# Fitting a minibinder to the C-terminal helices of a CopY-family repressor

A lone phenylalanine, the only one in the target, sits amid leucines, valines and methionines on the C-terminal helices of a CopY-family transcriptional repressor from Actinomycetes. A four-helix, 69-residue minibinder covers this surface. All structures and binding changes here come from computation, not observation.

Target: MRRGPGRLEREILQILTASADPLTPGEVRNRLDQDLAYTTVMTVLSRLADKGGAVRTPQGRGYAYAAVTDPAAQVAAAMHRAMAGNDHAAVLARFVRALSPDDEQVLSRLLNQP

Starting binder: PSVADRLIELIERDPEYALEIARRVKRVLEENGGPESSPSLFALMMMLADYYGSKRGIDSAAAVRRLLN

The two are predicted to dock like this:
Amino acid sequence: MRRGPGRLEREILQILTASADPLTPGEVRNRLDQDLAYTTVMTVLSRLADKGGAVRTPQGRGYAYAAVTDPAAQVAAAMHRAMAGNDHAAVLARFVRALSPDDEQVLSRLLNQP
Amino acid sequence: PSVADRLIELIERDPEYALEIARRVKRVLEENGGPESSPSLFALMMMLADYYGSKRGIDSAAAVRRLLN
């Protein structure tokens, strides 16, 4: 596996995907475990956006970034917003019932761990 | 009981279990090369963190941060 920007790019995408709101490069940097320069983080975010992995929106004099989420992650975020104060358990149950057999088996094993 | 029914029963009894299962899913994803290995399991992990946050009165970002510990 190649060392360097591919790993950092995945870490940043994970941070963006985990966030409900777009994040500035400074907010992304603060969530990284590494001590990286602001410009390094900004460069990776720009590259993600150029490749279609992130969407940028104007915020102040710069940009905030959000992951181009896969459909399942986007459903989770939409469920949170739509289900505020509602039955998250029922929605979660429906999602689990739609898992592939392989993913269902993984979850079943994880539930059986002590 | 279905896997869905088992999960719901456990997390409704103790919301801390939602975070524990999310951590187990996170570990599986990390071992298999990250979120791209199973977008559905990644979504499940995020939904469990969100469920935990709703029960504990914390936002999704704080709940995810607890997963990273």
């Amino acid at each position: 596996m190649r060392r360097g920007p591919g790993r950092l790019e995945r870490e940043i995408l994970q941070i963006l995907t985990a966030s409900a709101d777009p994040l500035t490069p400074g907010e992304v940097r603060n969530r990284l475990d590494q001590d990286l320069a602001y410009t390094t983080v900004m460069t990776v975010l720009s590259r993600l956006a150029d490749k279609g992995g992130a969407v940028r929106t104007p915020q102040g004099r710069g940009y905030a970034y959000a992951a181009v989420t896969d459909p399942a992650a986007q459903v989770a975020a939409a469920m949170h917003r739509a289900m505020a104060g509602n039955d998250h358990a029922a929605v979660l149950a429906r999602f689990v019932r739609a898992l592939s057999p392989d993913d269902e088996q993984v979850l079943s094993r994880l539930l059986n761990q002590p | 009981p279905s896997v869905a029914d088992r999960l719901i029963e456990l997390i409704e009894r103790d919301p801390e279990y939602a975070l524990e299962i999310a951590r187990r899913v996170k570990r599986v994803l990390e071992e298999n090369g990250g979120p791209e290995s199973s977008p559905s399991l990644f979504a499940l992990m995020m939904m469990l963190a969100d469920y935990y946050g709703s029960k504990r009165g914390i936002d999704s970002a704080a709940a995810v941060r607890r997963l990273l510990n």

Residues numbered up to 69 are the binder's, and every target residue named is numbered 70 or higher. Binder helices 1 and 2 flank the target's L110 and L111, while helix 3 crosses M79 and the phenylalanine, F95. Each step mutates the current lead, initially the starting binder.

## Helix 3 and the surface around F95

Step 1 is F42Q+M47A+S60Q. M47 lies against M79, V91, L92 and F95, S60 grazes H80, and F42 has no stable contact. Under these mutations, predicted binding is worse. Q42 reaches A72 and Q60 touches nothing steadily, while A47 only brushes M79 and L92. Losing methionine's bulk probably leaves the hydrophobic center underfilled.

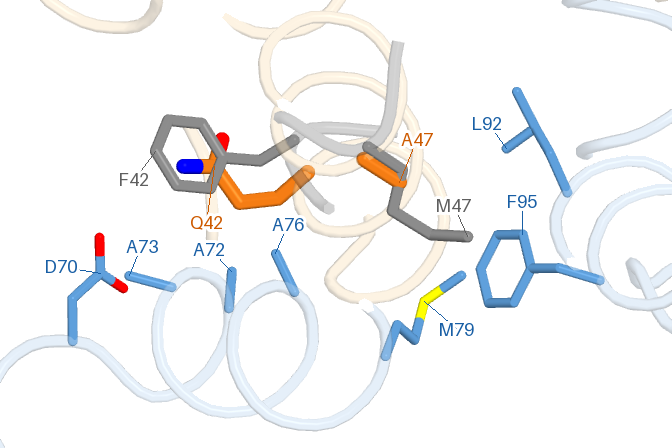
M47A and F42Q near the target's A72, M79, L92 and F95, with old side chains gray, new ones orange and target residues blue. Here and below, any dashes link polar atoms that lie close in one sampled model; a bond that most other predictions lack is treated as absent in the text.

Step 2 is I21M+S40A+A43P. I21 rests on L111, A43 on F95, and S40 skims F95, L99 and D103. For this trio, the model expects binding to rise. M21 spans L110 and L111, P43 covers V75 and M79 as well as F95, and A40 sits much as serine did. Broader nonpolar coverage is the likely benefit, and proline is often tolerated near a helix's start. This becomes the current lead.

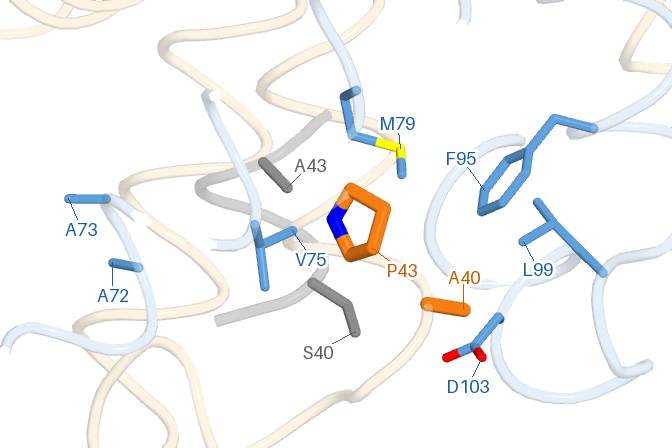
A43P and S40A beside the target's V75, M79, F95, L99 and D103.

Step 3 is A4V+M46I+R65Y. A4 touches V96 and R97, M46 touches A76 and M79, and R65 forms a salt bridge with D70 beside A72 and A73. In this variant, predicted recognition roughly equals the current lead's, so the lead stays. V4 adds A93, I46 keeps the same partners, and Y65 meets A73 and A76. The D70 bridge and another from D5 to R97 both disappear, suggesting that they are dispensable or that new packing compensates.

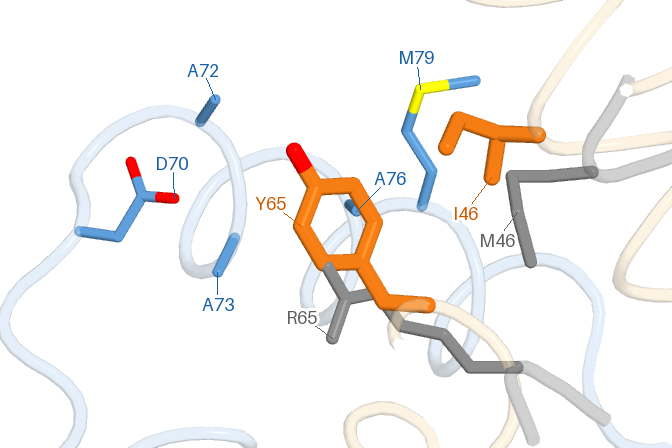
R65Y and M46I near the target's D70, A73, A76 and M79.

Step 4 is E12Q+L44Y+Y51F. E12 grazes A89, L44 contacts F95 and L107, and Y51 leans on H88 and A89. Put simply, these mutations are predicted to make the binder stick far less tightly. No reliable pose emerges. Tyrosine may be too large and polar for L44's place, but there are no contacts to check.

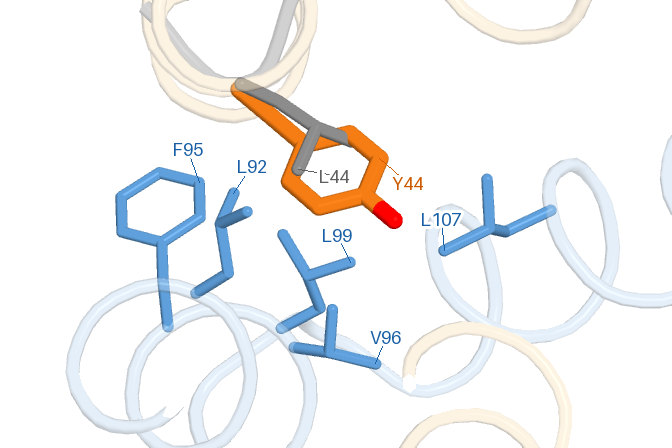
L44Y among the target's L92, F95, V96 and L107.

## Around the target's terminal helix

Step 5 is V3M+L7F+R65N. V3 touches E104 and L107, L7 touches L92 and L111, and R65 bridges to D70. Under these mutations, modelled binding is far worse. M3 and F7 both reach more of the target, including V96, while N65 disengages. The extra bulk may crowd helix 1, since R6 loses L111 and I8 loses A89.

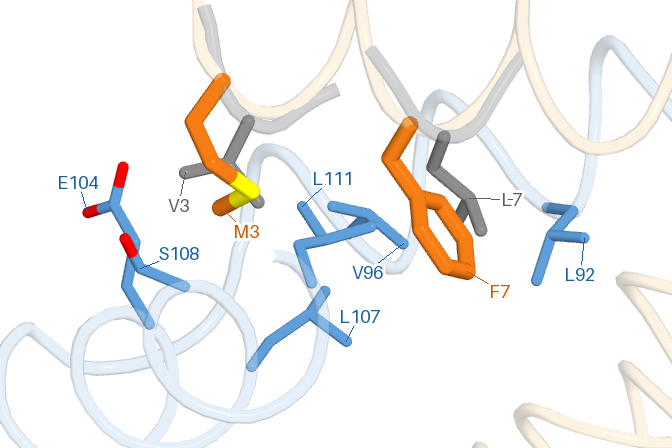
V3M and L7F facing the target's L92, V96, L107 and L111.

Step 6 is M21Q+R24I+L48V. M21 covers L110 and L111, and L48 meets L92. R24 lies along L110 and Q113, hydrogen-bonding to their backbone and that of P114. Here the model expects binding to fall sharply. The pose shifts, Q21 keeps only L110, V48 hardly reaches L92, and I24 loses contact. Isoleucine's side chain cannot donate hydrogen bonds, one plausible cause.

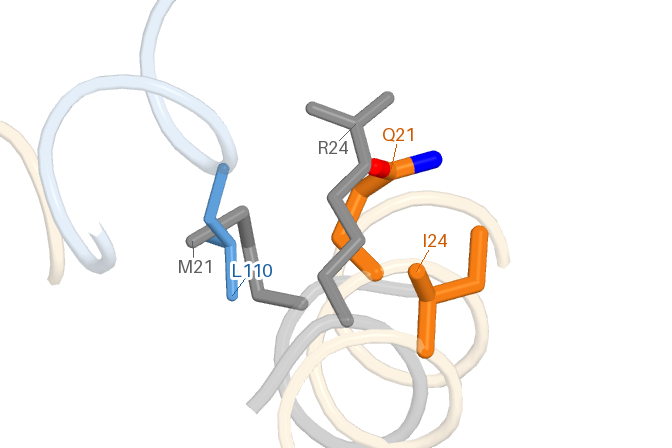
R24I and M21Q near the target's L110, with the old binder laid onto the new pose.

Step 7 is I8V+R24L+L41W. I8 sits against A89, L92 and A93, R24 holds the terminal backbone, and L41 touches D103. In this variant, predicted recognition is far poorer than in the current lead. The binder cannot be placed with confidence. Losing arginine's hydrogen bonds again is a suspect, as is tryptophan's bulk.

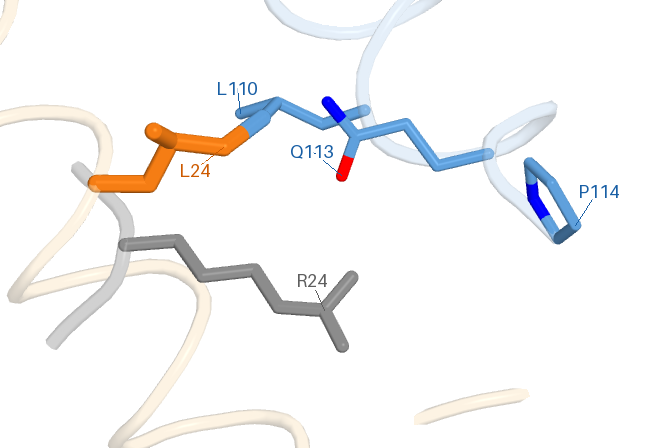
R24L by the target's L110, Q113 and P114.

## The H80 side and the L110 side

Step 8 is V25I+E36L+D50F. V25 brushes L110, E36 has no stable partner, and D50 lies against H80 and M83, hydrogen-bonding to the histidine. These mutations are predicted to make the binder stick more tightly. I25 still only brushes L110, but L36 settles on P71 and A72, and F50 covers M79, H80 and M83. S60 now hydrogen-bonds to H80. Replacing two acids with hydrophobes probably suits these largely nonpolar patches. This becomes the current lead.

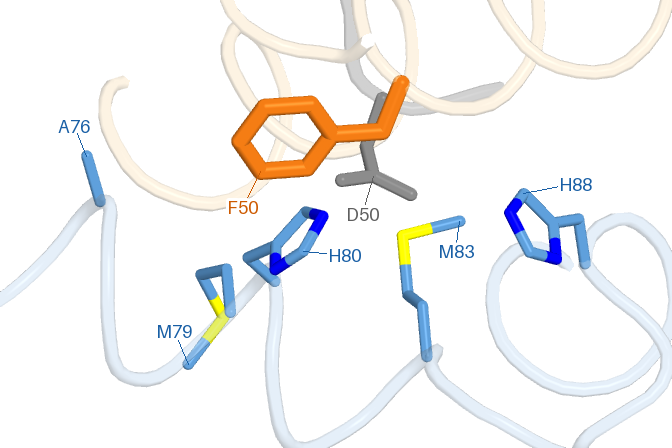
D50F against the target's M79, H80 and M83.

Step 9 is D5W+L10I+V28L. D5 pairs with R97, L10 grazes L111, and V28 rests on L110. Under these mutations, predicted binding is much worse. W5 finds no partner, I10 still grazes L111, and L28 only skims V106 and L110. R6 and R24 also lose packing. Since the R97 bridge vanished without net cost in step 3, disturbed packing seems the likelier explanation.

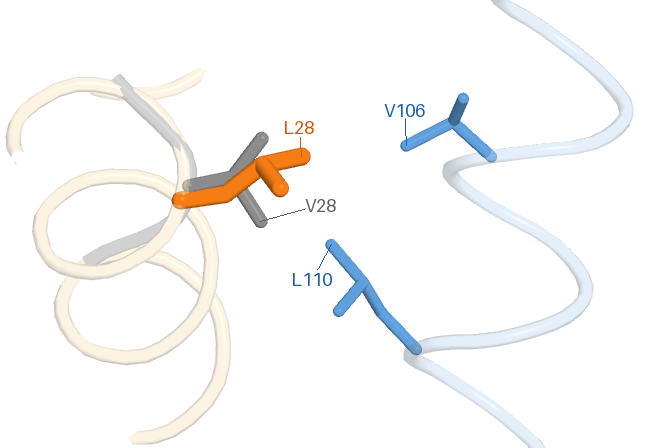
V28L near the target's V106 and L110, with the old binder laid onto the new pose.

Step 10 is R6E+R24K+N32R. R6 touches L111 and hydrogen-bonds to N112, R24 grips the terminal backbone, and N32 is unengaged. For this set, the model expects binding to drop steeply. E6 keeps L111 but loses N112, K24 misses P114, and R32 comes close to the like-charged R109. Repulsion may contribute, and lysine's single amino group seems an incomplete substitute for arginine's broad guanidinium.

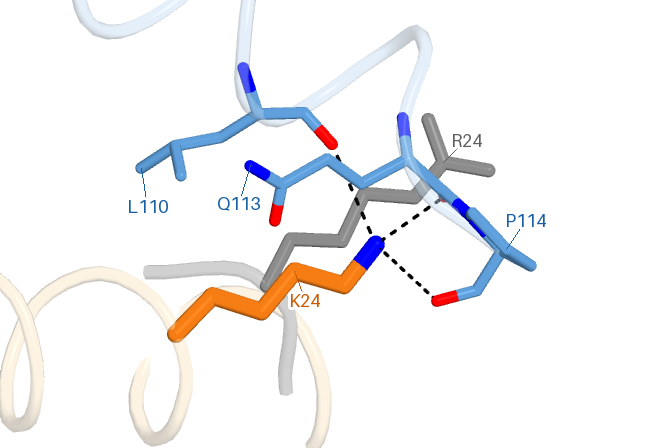
R24K beside the target's L110, Q113 and P114.

Step 11 is V28A+A40S+F50S. V28 contacts L110, A40 skims F95, L99 and D103, and F50 covers M79, H80 and M83. In this variant, modelled recognition falls far below the current lead's. S40 sits much as alanine did, but A28 hardly reaches L110 and S50 merely brushes M83. The smaller side chains probably leave hydrophobic surface uncovered.

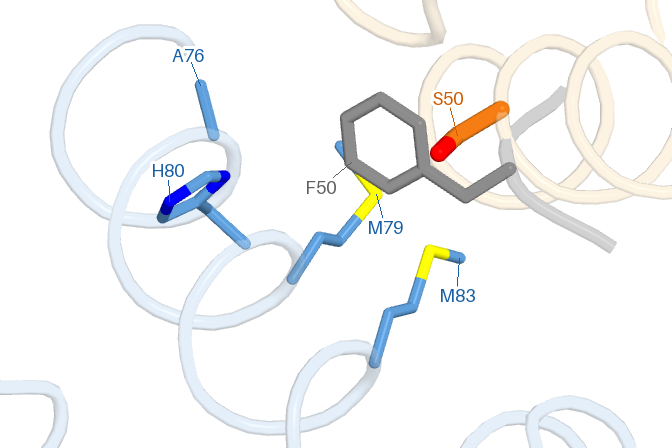
F50S facing the target's M79, H80 and M83.

## The central patch and its P71 edge

Step 12 is Y17K+P43Y+M47F. Y17 leans on L111, P43 on V75, M79 and F95, and M47 on M79, M83, V91, L92 and F95. Put simply, the binder is predicted to stick far less tightly. K17 disengages and Y43 keeps only F95, while F47 retains methionine's partners. L36 also leaves P71 and A72, perhaps because the larger rings lift helix 3.

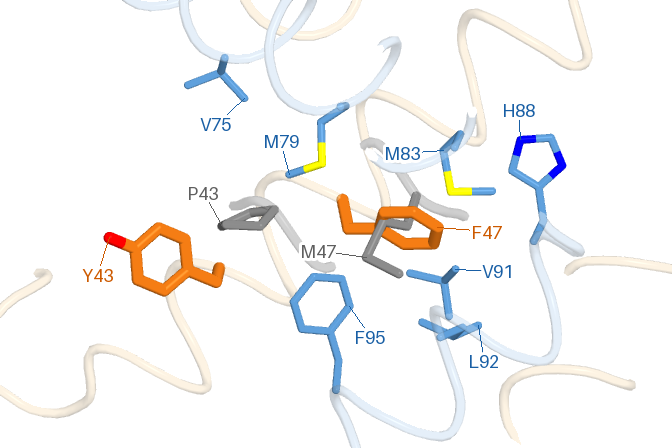
M47F and P43Y near the target's V75, M79, M83, L92 and F95.

Step 13 is S38K+L41H+F42Y. S38 grazes D103, L41 touches V106, and F42 now lies on A72 and V75. Under these mutations, computed binding is far worse. K38 and H41 make no stable contact, and Y42 moves to P71, which L36 loses. Added polarity probably fits poorly against these valines and alanine.

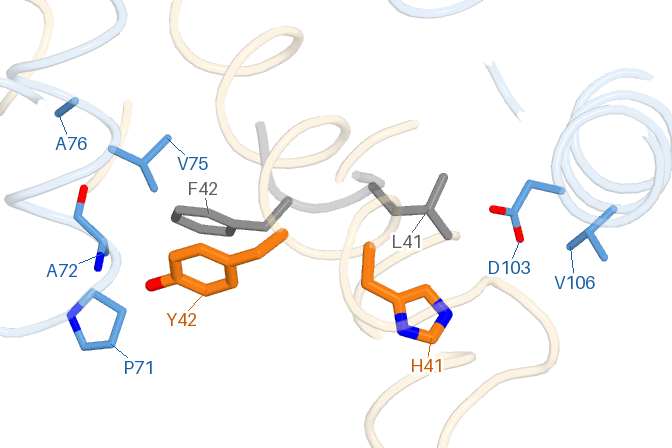
F42Y and L41H near the target's P71, A72, V75 and V106.

Step 14 is I8L+I11L+F42A. I8 contacts A89, L92 and A93, I11 brushes L92, and F42 covers A72 and V75. For these mutations, the model expects a large fall in binding. L8 keeps only A93, L11 still brushes L92, and A42 loses contact. L36 lets go too, suggesting that the phenylalanine ring supports its loop.

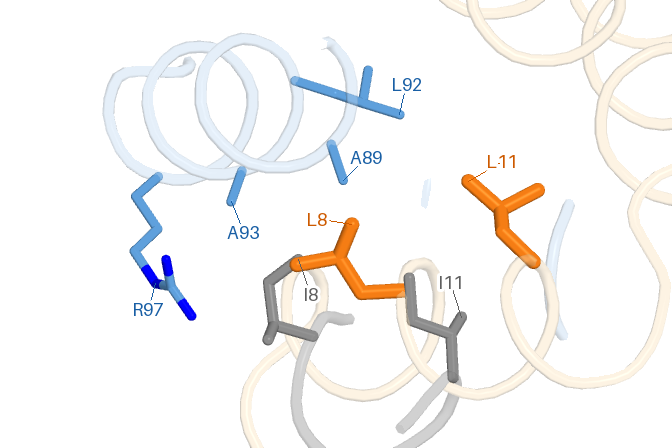
I8L and I11L opposite the target's A89, L92 and A93.

Step 15 is D5E+R6Q+M47L. D5 pairs with R97, R6 engages L111 and N112, and M47 fills the central patch. In this variant, predicted recognition is much poorer than in the current lead. E5 only grazes R97, Q6 only grazes L111, and L47 loses V91 and L92. Branched leucine seemingly lacks methionine's reach, though the lost polar contacts may matter too.

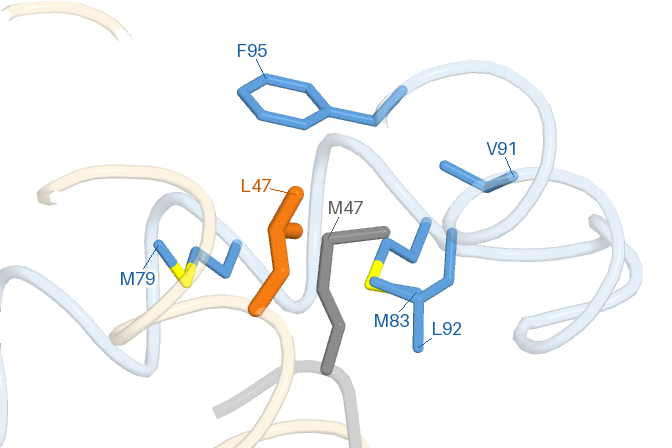
M47L among the target's M79, M83, V91, L92 and F95.

Step 16 is R6K+A40N+M47V. R6 holds L111 and N112, A40 lies near D103, and M47 stretches from M79 to F95. These mutations are predicted to make the binder stick much less tightly. N40 gains a hydrogen bond to D103, but K6 scarcely touches its partners and V47 loses M79 and M83. The new bond apparently cannot repay the lost contacts.

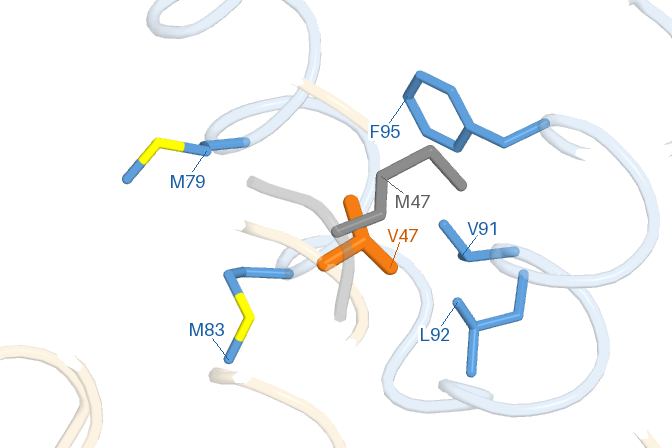
M47V facing the target's M79, M83, V91, L92 and F95.

## The flanking helices and the loop

Step 17 is L7S+R24Q+L41A. L7 contacts L111, R24 binds the terminal backbone, and L41 contacts V106. Under these mutations, predicted binding is far worse. No trustworthy pose results. Two leucines shrink and arginine's reach and charge go, any of which could loosen the hold on the terminal helix.

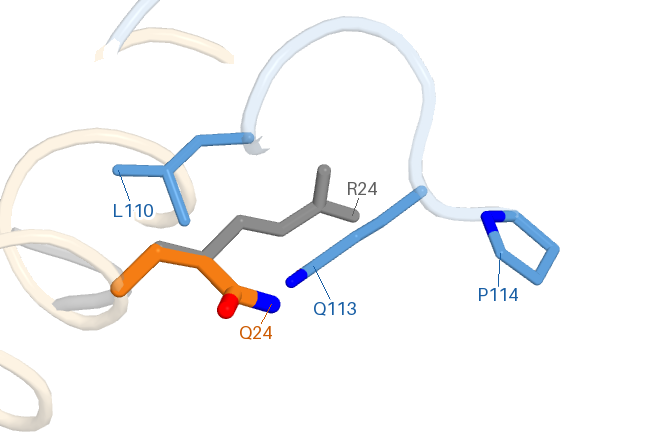
R24Q near the target's L110, Q113 and P114, with the variant laid onto the earlier design's pose.

Step 18 is M21H+V28W+F42L. M21 spans L110 and L111, V28 touches L110, and F42 covers A72 and V75. Here the model expects binding to fall heavily. H21 keeps only L111, W28 moves to V106, and L42 disengages. R24 also stops lying against L110, so uncovering that leucine is a likely cost.

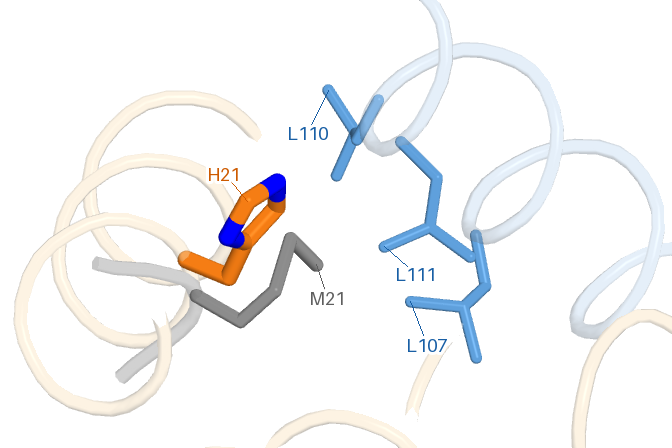
M21H beside the target's L107, L110 and L111.

Step 19 is A4L+L36I+F42L. A4 touches V96 and R97, L36 touches P71 and A72, and F42 touches A72 and V75. In this variant, predicted recognition is far poorer than in the current lead. The pose is too uncertain to show why. Position 4 accepted valine in step 3, but leucine may be too long, and F42's ring is again missing.

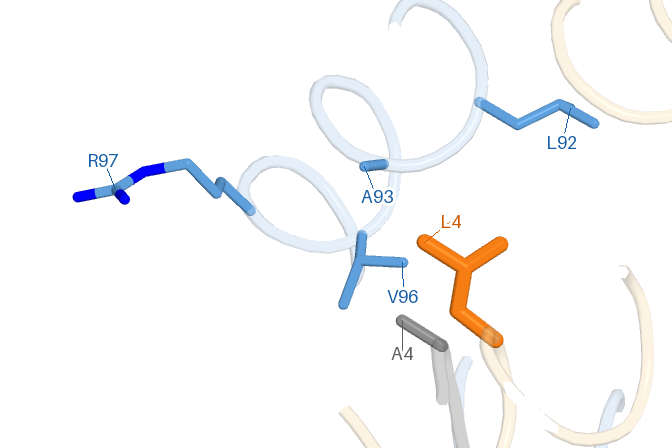
A4L near the target's A93, V96 and R97.

## What the target wants

The best design comes from step 8 and carries I21M+V25I+E36L+S40A+A43P+D50F. Its interface is confidently modelled, and its predicted binding is far better than the starting binder's.

Final binder: PSVADRLIELIERDPEYALEMARRIKRVLEENGGPLSSPALFPLMMMLAFYYGSKRGIDSAAAVRRLLN

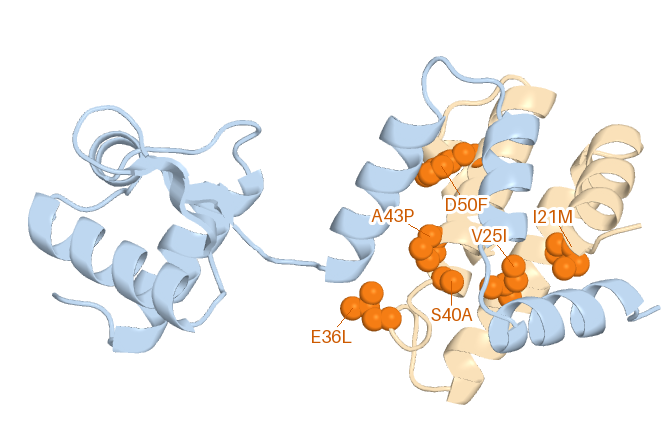
The final complex, with the target pale blue, the binder pale orange and side chains that differ from the start as orange spheres.

Mutations always came in threes, so preferences at single positions are inferences. The predictions favor a broad, closely fitted hydrophobic face. At its center they favor flexible methionine at binder position 47, compact proline at 43 and leucine at 44, all against the target's F95. Phenylalanine at 50 suits M79, H80 and M83, while L36 and F42 cover the edge from P71 to V75.

Around the target's terminal helix, they favor medium-sized nonpolar side chains at 7, 21, 28 and 41, with I8 nearby against L92. They also favor arginine at 24 for the terminal backbone and at 6 for L111 and N112. Every variant replacing either arginine, even with lysine, fares far worse in the model.

The predictions argue against shrinking or adding polarity to the central hydrophobes, forcing larger rings into fitted positions, and placing positive charge beside R109. Peripheral salt bridges appear more negotiable, and extra contacts seem to help only when the surrounding fit survives.